# Nanobody substitutions against a HicB family antitoxin

The target was the type II toxin-antitoxin system HicB family antitoxin from Desulfofustis sp. PB-SRB1.

Target sequence: MERFINIHVEKLPEGVYLATSDDVPGLVAQGRTVTETMEIARDVARKLLEAQAERRTSPSLQIVGDAFDCALVVGG

Starting nanobody, numbered sequentially: QVQLQESGGGLVQPGGSLRLSCAASGSFLSNRLVGWYRQPPGKQREWVATINPFDIKTYADSVKGRFAISRDNAKNTVYLQMNDLKPEDTAVYYCNATQGRRRSWGQGTQVTVSS

Predicted complex (target, then binder):
């Protein structure tokens, strides 16, 4: 079952990007581009959510509905 | 608050190897994003390598294939193995630990690659 999370992404002084999320405690991901950072963040989020489900501490996240609008980061 | 201490720097000939260590106290590195950065003489600090709690590793293009980052959670320590060193790798190397938006830095260790 797919769910939404919100990601905060910022560029650090050293030219890499950092992703965090209030929706997934402990999520920290860093990459060379926004795209790479978001890919790593998705993988880290999946692993954290799986671990939380095993401990029965899963957060309540919004489930992806039948229709929605979404922003997509493209380019290189 | 995590406190970081780098070690393992020194003088080495081109083509040589060094292993840097970043030992932490006051808190654990196992749940943090840990990175190595470097500041060459007269230049801005630049990113080198990062490892996360799930062992996802990323490297700057200039060091990929020559440097390897690793973690030993039992020793609360992160390493940077540096092989095939070049004069361009001369810098003060810093360890960084990131949790959320909070970044903590060590004092650095000097690496000098002299011809």
């Amino acid at each position: 079952m797919e769910r939404f999370i919100n990601i905060h992404v910022e560029k650090l002084p050293e030219g890499v990007y950092l992703a965090t999320s209030d929706d997934v405690p402990g999520l920290v991901a860093q990459g060379r581009t926004v795209t790479e950072t978001m890919e790593i963040a998705r993988d880290v989020a999946r692993k954290l959510l799986e671990a939380q489900a095993e401990r029965r501490t899963s957060p309540s996240l919004q489930i992806v509905g039948d229709a929605f609008d979404c922003a997509l980061v493209v380019g290189g | 608050q995590v406190q970081l201490q780098e070690s393992g720097g020194g003088l080495v000939q081109p083509g040589g190897s060094l292993r840097l260590s970043c030992a932490a106290s006051g808190s654990f590195l196992s749940n943090r994003l840990v990175g190595w950065y470097r500041q060459p003489p007269g230049k801005q600090r630049e990113w080198v390598a990062t490892i996360n709690p799930f062992d996802i590793k990323t490297y700057a293009d200039s060091v990929k294939g020559r440097f390897a980052i690793s973690r030993d959670n039992a020793k609360n320590t992160v390493y940077l193995q540096m092989n095939d060193l070049k004069p361009e790798d001369t810098a003060v190397y810093y360890c960084n630990a990131t949790q959320g938006r909070r970044r903590s830095w060590g004092q650095g260790t000097q690496v000098t690659v002299s011809s």

All structures here were computed rather than measured, so every effect on binding is a prediction.

## CDR2 and CDR3

The first candidate changed the nanobody's F to V at position 54 and G to D at position 100. F54 had rested against the target's helical V44, K47 and L48, while G100 grazed target L18, T20 and V28. The pair seemed to enhance predicted affinity, and this became the template, the design to build on. V54 kept the same partners, and binder L33, P53 and I56 picked up target A29, V28 and D43, respectively. The loops may have settled closer, though neither substitution could be credited alone.

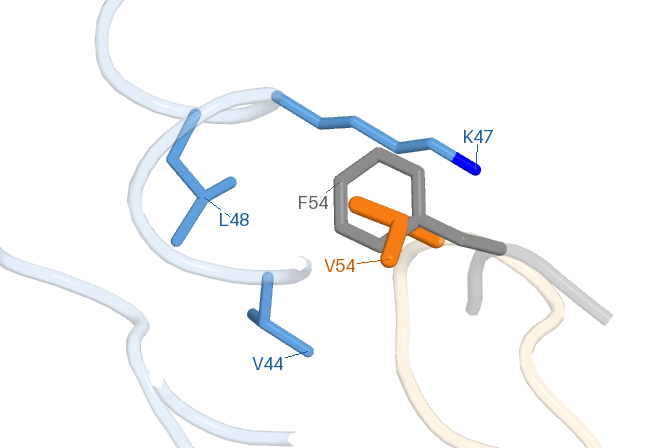
F to V at position 54 beside V44, K47 and L48, with the old side chain gray, the new one orange and target residues blue. Throughout, dashed lines are the polar contacts of just the one model drawn; the text follows the consensus of the predictions, so the two can differ.

Next came Y to D at position 59, which had brushed target R32, and R to T at position 103, which had touched target L12 and formed a salt bridge with E14. Modelled binding was on a par with the template, which stayed. T103 made no lasting contact, while binder T50 leaned onto target Q30. The bridge was perhaps dispensable because framework R45 also paired with target E14.

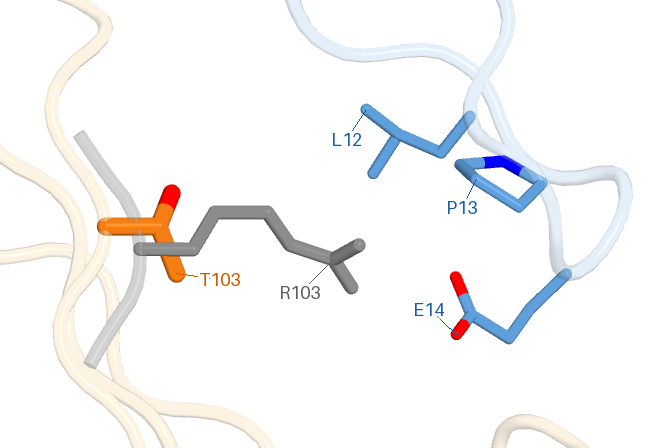
R to T at position 103, near target L12, P13 and E14.

For N to I at position 52, lightly touching target V28, I40 and V44, with D to M at position 100, skimming target V28, predicted binding was lower. M100 found no steady partner, binder V54 lost target V44 and L48, and I56 lost D43. The added hydrophobic bulk may have lifted CDR2 off the helix.

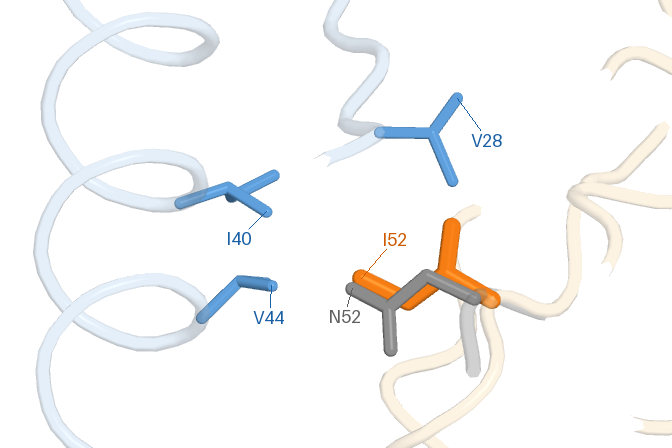
N to I at position 52, with target V28, I40 and V44.

Another candidate combined T to W at position 50, R to Y at position 101 and R to G at position 103. T50 had hydrogen-bonded to target Q30, R101 lay against target H8 and T20, and R103 reached target L12 and E14. The model said these greatly weakened the interface, and it could not place the nanobody reliably. Crowding by tryptophan or the loss of both arginines could have been responsible.

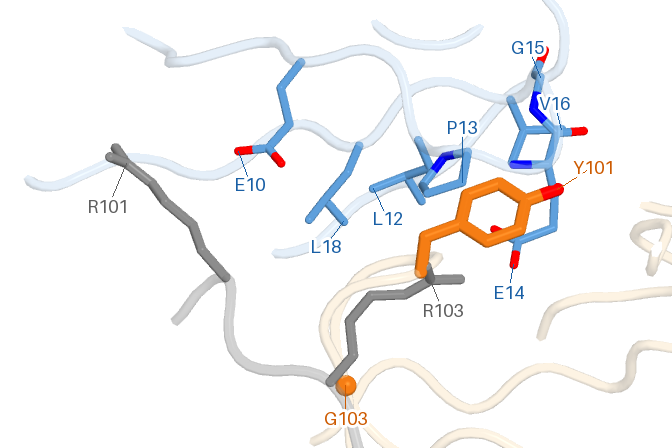
R to Y at position 101 and R to G at position 103, overlaid on the template's pose near target E10, L12, E14 and L18.

V to F at position 54, which contacted target V44, K47 and L48, was evaluated with I to F at position 56, which contacted target D43. The computed call was neutral, and the template stood. F54 covered the same patch and F56 turned to target I40, but binder L33 and P53 lost target A29 and V28. Gains on the helix may have been offset there.

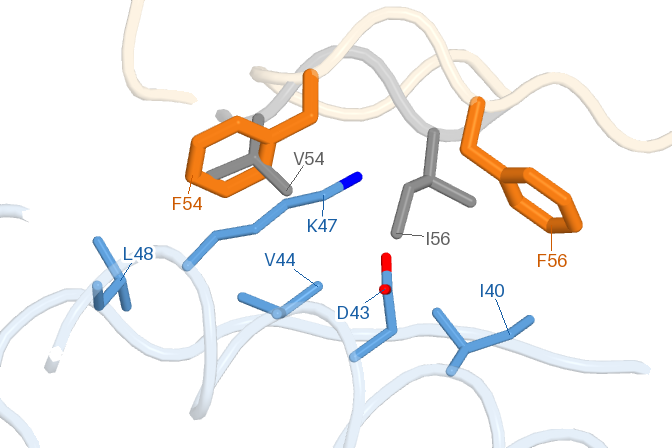
V to F at position 54 and I to F at position 56, beside target I40, D43, V44, K47 and L48.

The following candidate took I to M at position 56, beside target D43, and R to Y at position 103, beside target L12 and E14. This seemed to diminish predicted affinity. M56 added target K47, and Y103 kept L12 but traded the salt bridge for a hydrogen bond to target Q30. Since the bridge had been lost earlier without apparent cost, the contacts did not explain the drop.

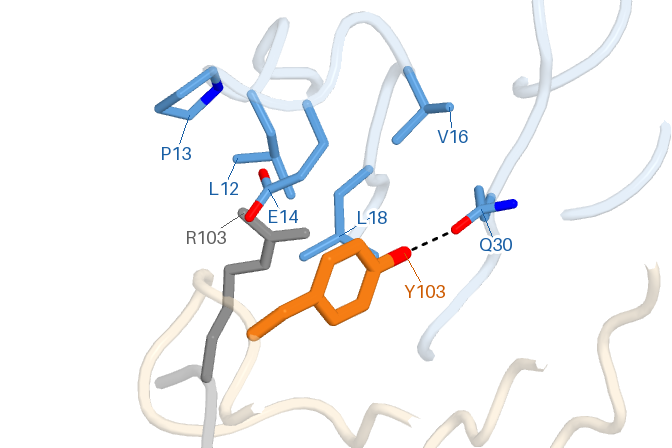
R to Y at position 103, among target L12, E14, V16 and Q30.

## The target's strands and helix

L to S at position 33, in CDR1, came with R to P at position 101. L33 had sat on target V28, A29 and Q30, and R101 on target H8 and T20. Modelled binding showed a large loss relative to the template, with no dependable arrangement of the complex. Serine would remove hydrophobic cover and proline would constrain CDR3, and either might have been enough.

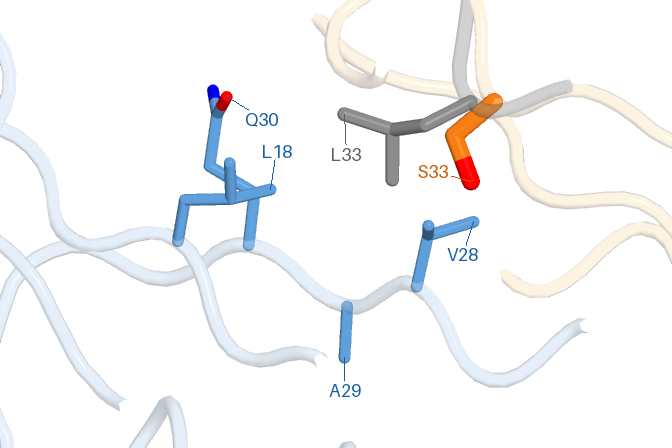
L to S at position 33, overlaid on the template's pose by target L18, V28, A29 and Q30.

For V to L at position 54, on target V44, K47 and L48, with Y to F at position 59, at the fringe of target R32, predicted binding was lower. L54 no longer reached L48, F59 remained peripheral, and binder I56 moved from target D43 to I40. Leucine's shape may have suited the helix less well than valine's.

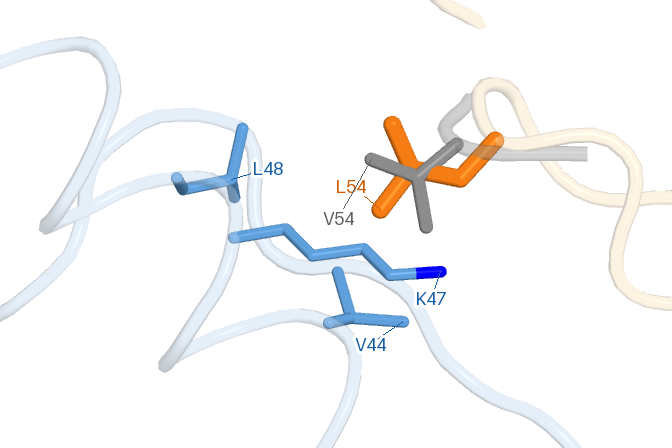
V to L at position 54, facing target V44, K47 and L48.

Then came L to F at position 33, over target V28, A29 and Q30, and R to K at position 101, against target H8 and T20. The model said the interface was much weaker and gave no trustworthy pose. Although both substitutions preserved chemical class, a ring might not have fitted at 33, or lysine might have been a poor stand-in for arginine's flat guanidinium group.

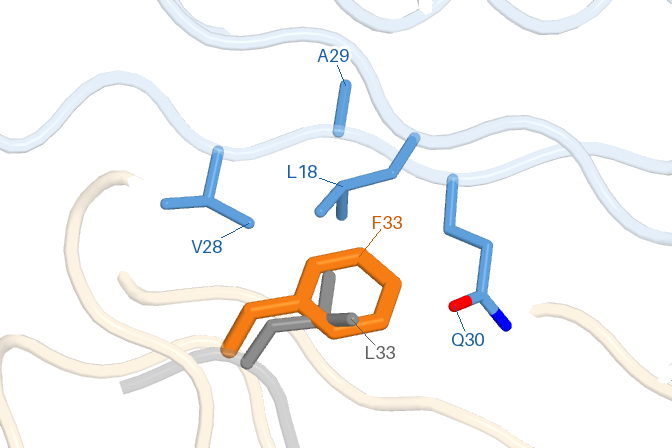
L to F at position 33, with target L18, V28, A29 and Q30.

L to D at position 33, I to F at position 56 and T to L at position 98 were evaluated together. The old residues had touched target V28 through Q30, D43 and L18, respectively. The computed call was strongly unfavorable, and the binding mode was unresolved. F56 had been tolerated before, so suspicion fell on a charge buried at 33 or extra bulk at 98.

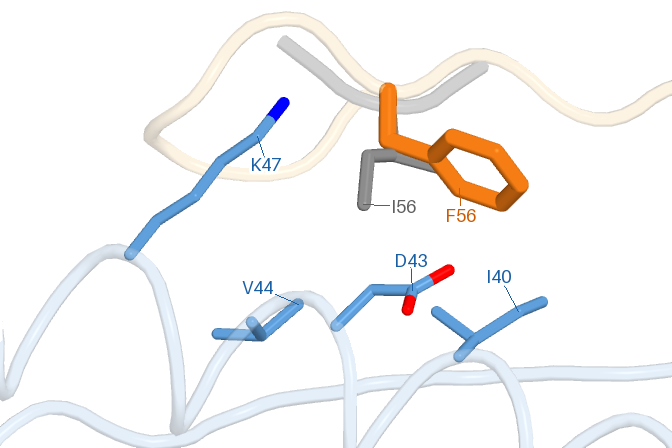
I to F at position 56, overlaid on the template's pose near target I40, D43, V44 and K47.

The next candidate carried I to L at position 56, D to S at position 100 and R to Y at position 101, replacing residues that met target D43, V28 (faintly), and H8 and T20, respectively. These seemed to diminish predicted affinity. L56 added target I40 and binder N52 hydrogen-bonded to the backbone of target Q30, but Y101 only skimmed its partners and V54 lost target L48. Those losses probably outweighed the gains.

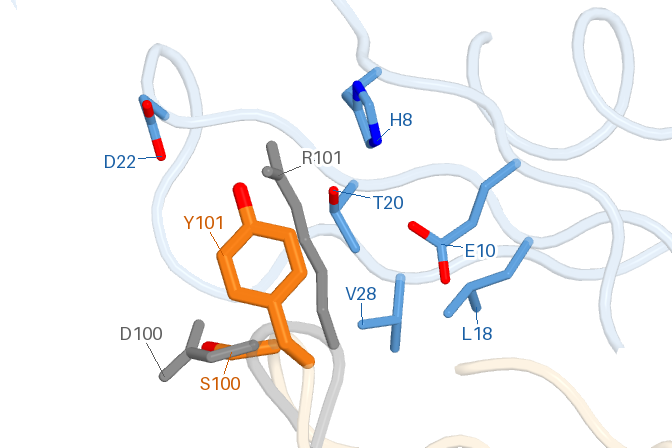
R to Y at position 101 and D to S at position 100, near target H8, L18, T20, D22 and V28.

P to R at position 53, which had touched target V28, was combined with V to F at position 54 and I to F at position 56, which had touched target V44, K47, L48 and D43. Modelled binding showed a gain, making this the template. R53 lay against target L48, F54 held its patch, F56 met target I40, and binder T98 gained target V28. The phenylalanines alone had been neutral, so R53 evidently made the difference in this setting, perhaps by covering L48 with its long aliphatic stem or by freeing the backbone from proline.

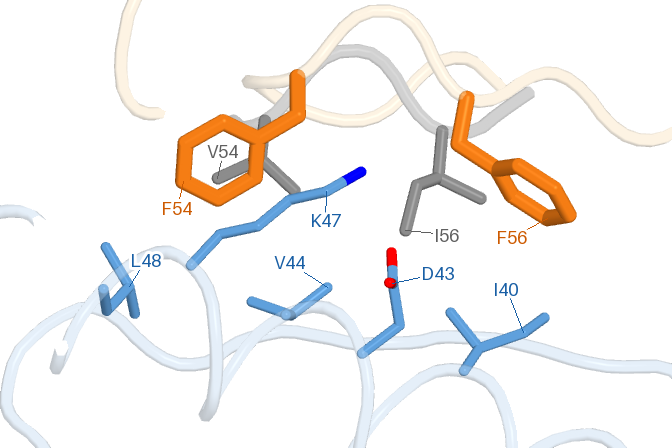
V to F at position 54 and I to F at position 56, along target I40, D43, V44, K47 and L48.

For F to M at position 54, on target V44, K47 and L48, with F to L at position 56, on target I40, predicted binding was lower. L56 kept I40, but M54 lost L48 and framework W105 lost target E14. The more flexible side chains may have covered the helix less completely.

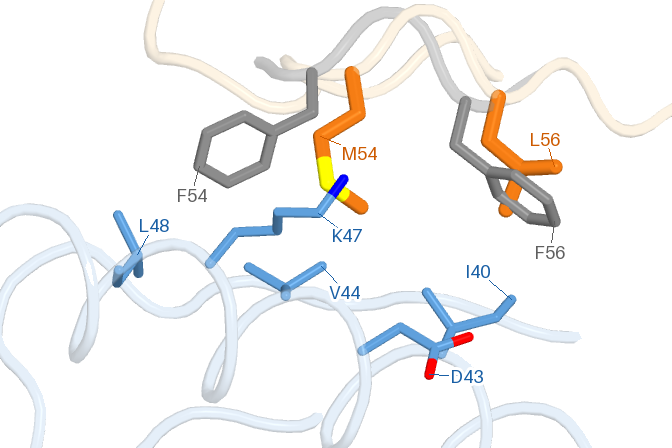
F to M at position 54 and F to L at position 56, by target I40, V44, K47 and L48.

R to I at position 53, against target L48, came with D to N at position 100, loosely over target L18, T20 and V28. The model said the interface held its strength, so the template stayed. I53 touched both V44 and L48 of the target, suggesting that nonpolar contact, more than charge, was what position 53 supplied.

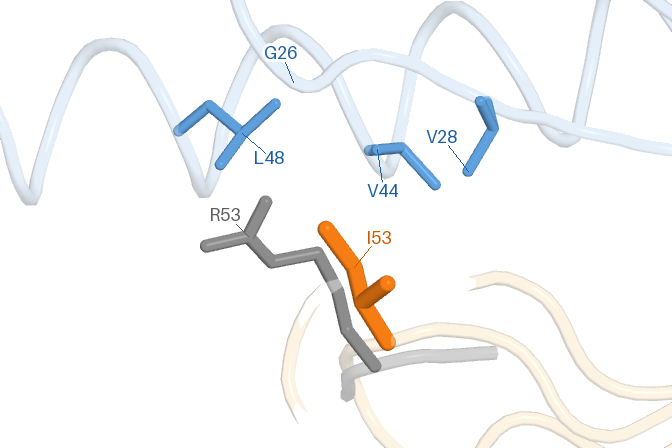
R to I at position 53, with target G26, V28, V44 and L48.

## The rim and the central contacts

R to K at the nanobody's position 32, which had no persistent contact, was evaluated with T to N at position 58, which grazed target I40. The computed call was favorable, and both entered the template. K32 still had no steady partner, N58 lightly approached target Q30, R32, E36 and I40, and binder T50 lost its hydrogen bond to Q30. An amide might suit that largely polar rim, but the contacts offered no clear explanation.

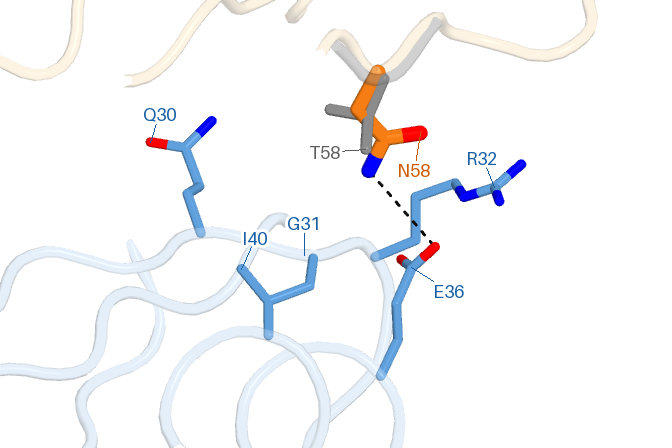
T to N at position 58, near target Q30, R32, E36 and I40.

V to M at position 34, with no regular target contact, and D to G at position 100, hovering over target L18, T20, G26 and V28, seemed to leave predicted affinity intact. Neither was kept. M34 and G100 contributed little contact, and binder R101 lost target T20, including a hydrogen bond present in this template. That bond was apparently not essential.

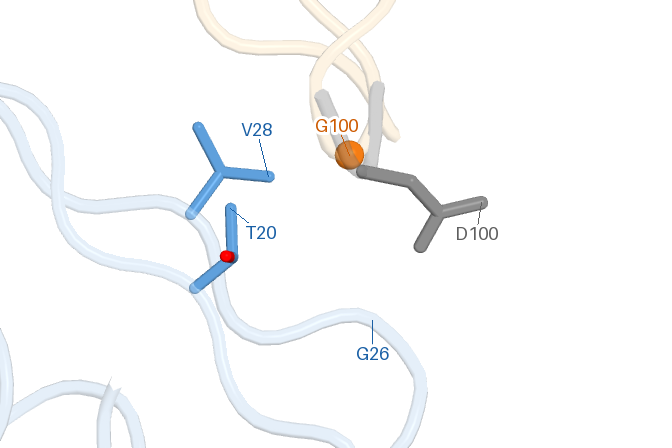
D to G at position 100, beside target T20, G26 and V28.

F to L at position 56, on target I40, was paired with R to Y at position 101, on target H8 and T20. Modelled binding fell far below the template's. The nanobody shifted, neither new residue held a contact, and binder R53 left target L48. Both substitutions had appeared in candidates with milder losses, so loosening CDR2 and CDR3 together may have mattered here.

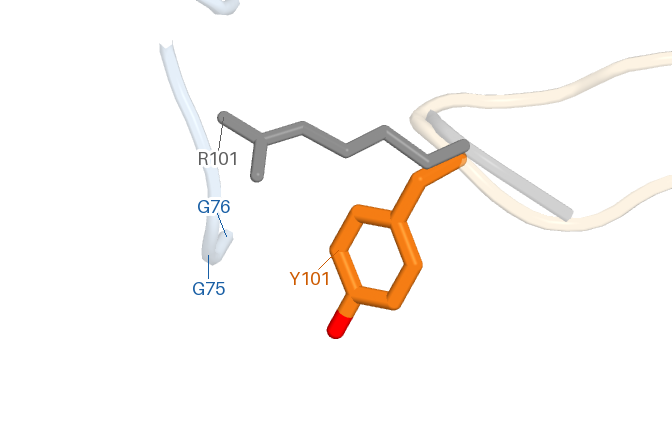
R to Y at position 101 near target G75 and G76, with the template laid onto the candidate's pose.

Another candidate joined F to L at position 54, Y to R at position 59 and R to Y at position 103. The old residues had met the target's helix at V44, K47 and L48, the edge of its R32, and its L12 and E14, respectively. Predicted binding was far lower, with no reliable placement. L54 and Y103 had each featured in weaker candidates, and R59 may have added repulsion from target R32.

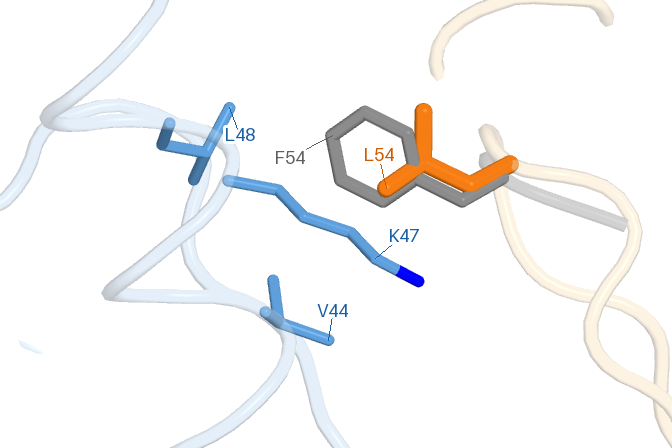
F to L at position 54, overlaid on the template's pose at target V44, K47 and L48.

L to N at position 33, F to W at position 54 and R to N at position 101 replaced the residues lying on target V28 and Q30, on V44, K47 and L48, and on H8 and T20, respectively. The model said the interface was greatly weakened and could not settle on a complex. With all these patches disturbed at once, no single cause could be assigned.

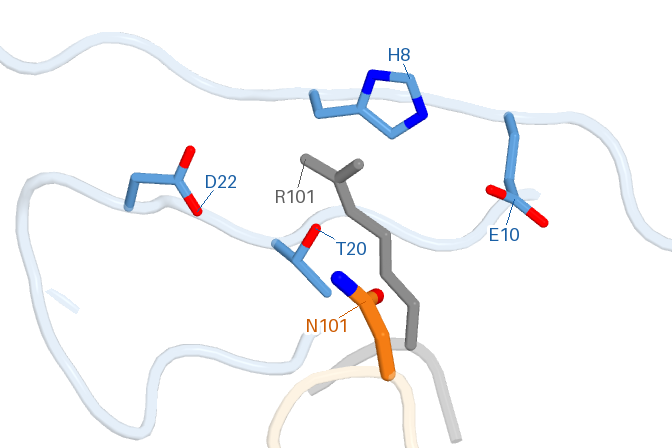
R to N at position 101, overlaid on the template's pose near target H8, E10, T20 and D22.

## What this target favors

The best design came from the candidate that introduced K32 and N58. It also carried R53, F56 and D100, with F54 restored, and was predicted to bind far better than the start, through a confidently modelled interface.

Its sequence: QVQLQESGGGLVQPGGSLRLSCAASGSFLSNKLVGWYRQPPGKQREWVATINRFDFKNYADSVKGRFAISRDNAKNTVYLQMNDLKPEDTAVYYCNATQDRRRSWGQGTQVTVSS

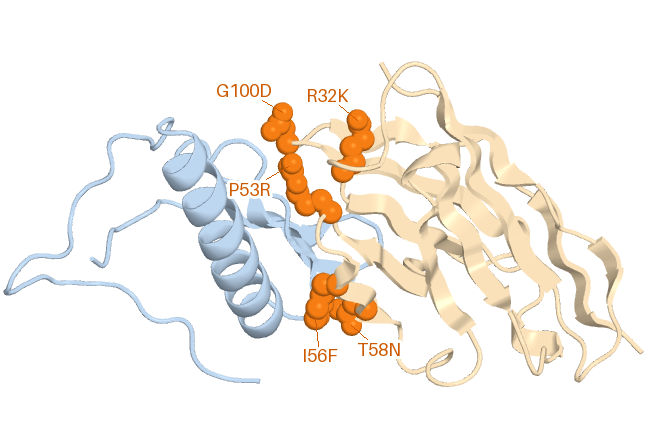
The final complex, with the target pale blue, the nanobody pale orange and side chains differing from the start as orange spheres.

The predictions favored nonpolar cover of the target's helix: phenylalanine or valine at binder position 54 for V44, K47 and L48, arginine or isoleucine at 53 for L48, and phenylalanine at 56 for I40. Candidates with leucine, methionine or tryptophan at 54 fared worse, as did all those in which that position lost target L48.

They also favored keeping binder L33 over target V28 and Q30, and binder R101 against target H8 and T20. Every candidate replacing either lost ground, although always alongside other substitutions. Binder T98 covered target L18 and V28, and the unvaried framework supplied Y37, R45 and W105 around target E14, with W47 and D61 at target R32.

Binder position 100 tolerated glycine, aspartate or asparagine, and the salt bridge from R103 looked expendable. Tyrosine at 103 and added bulk at 50, 52 or 98 appeared only in weaker candidates, so the predictions leaned toward avoiding them.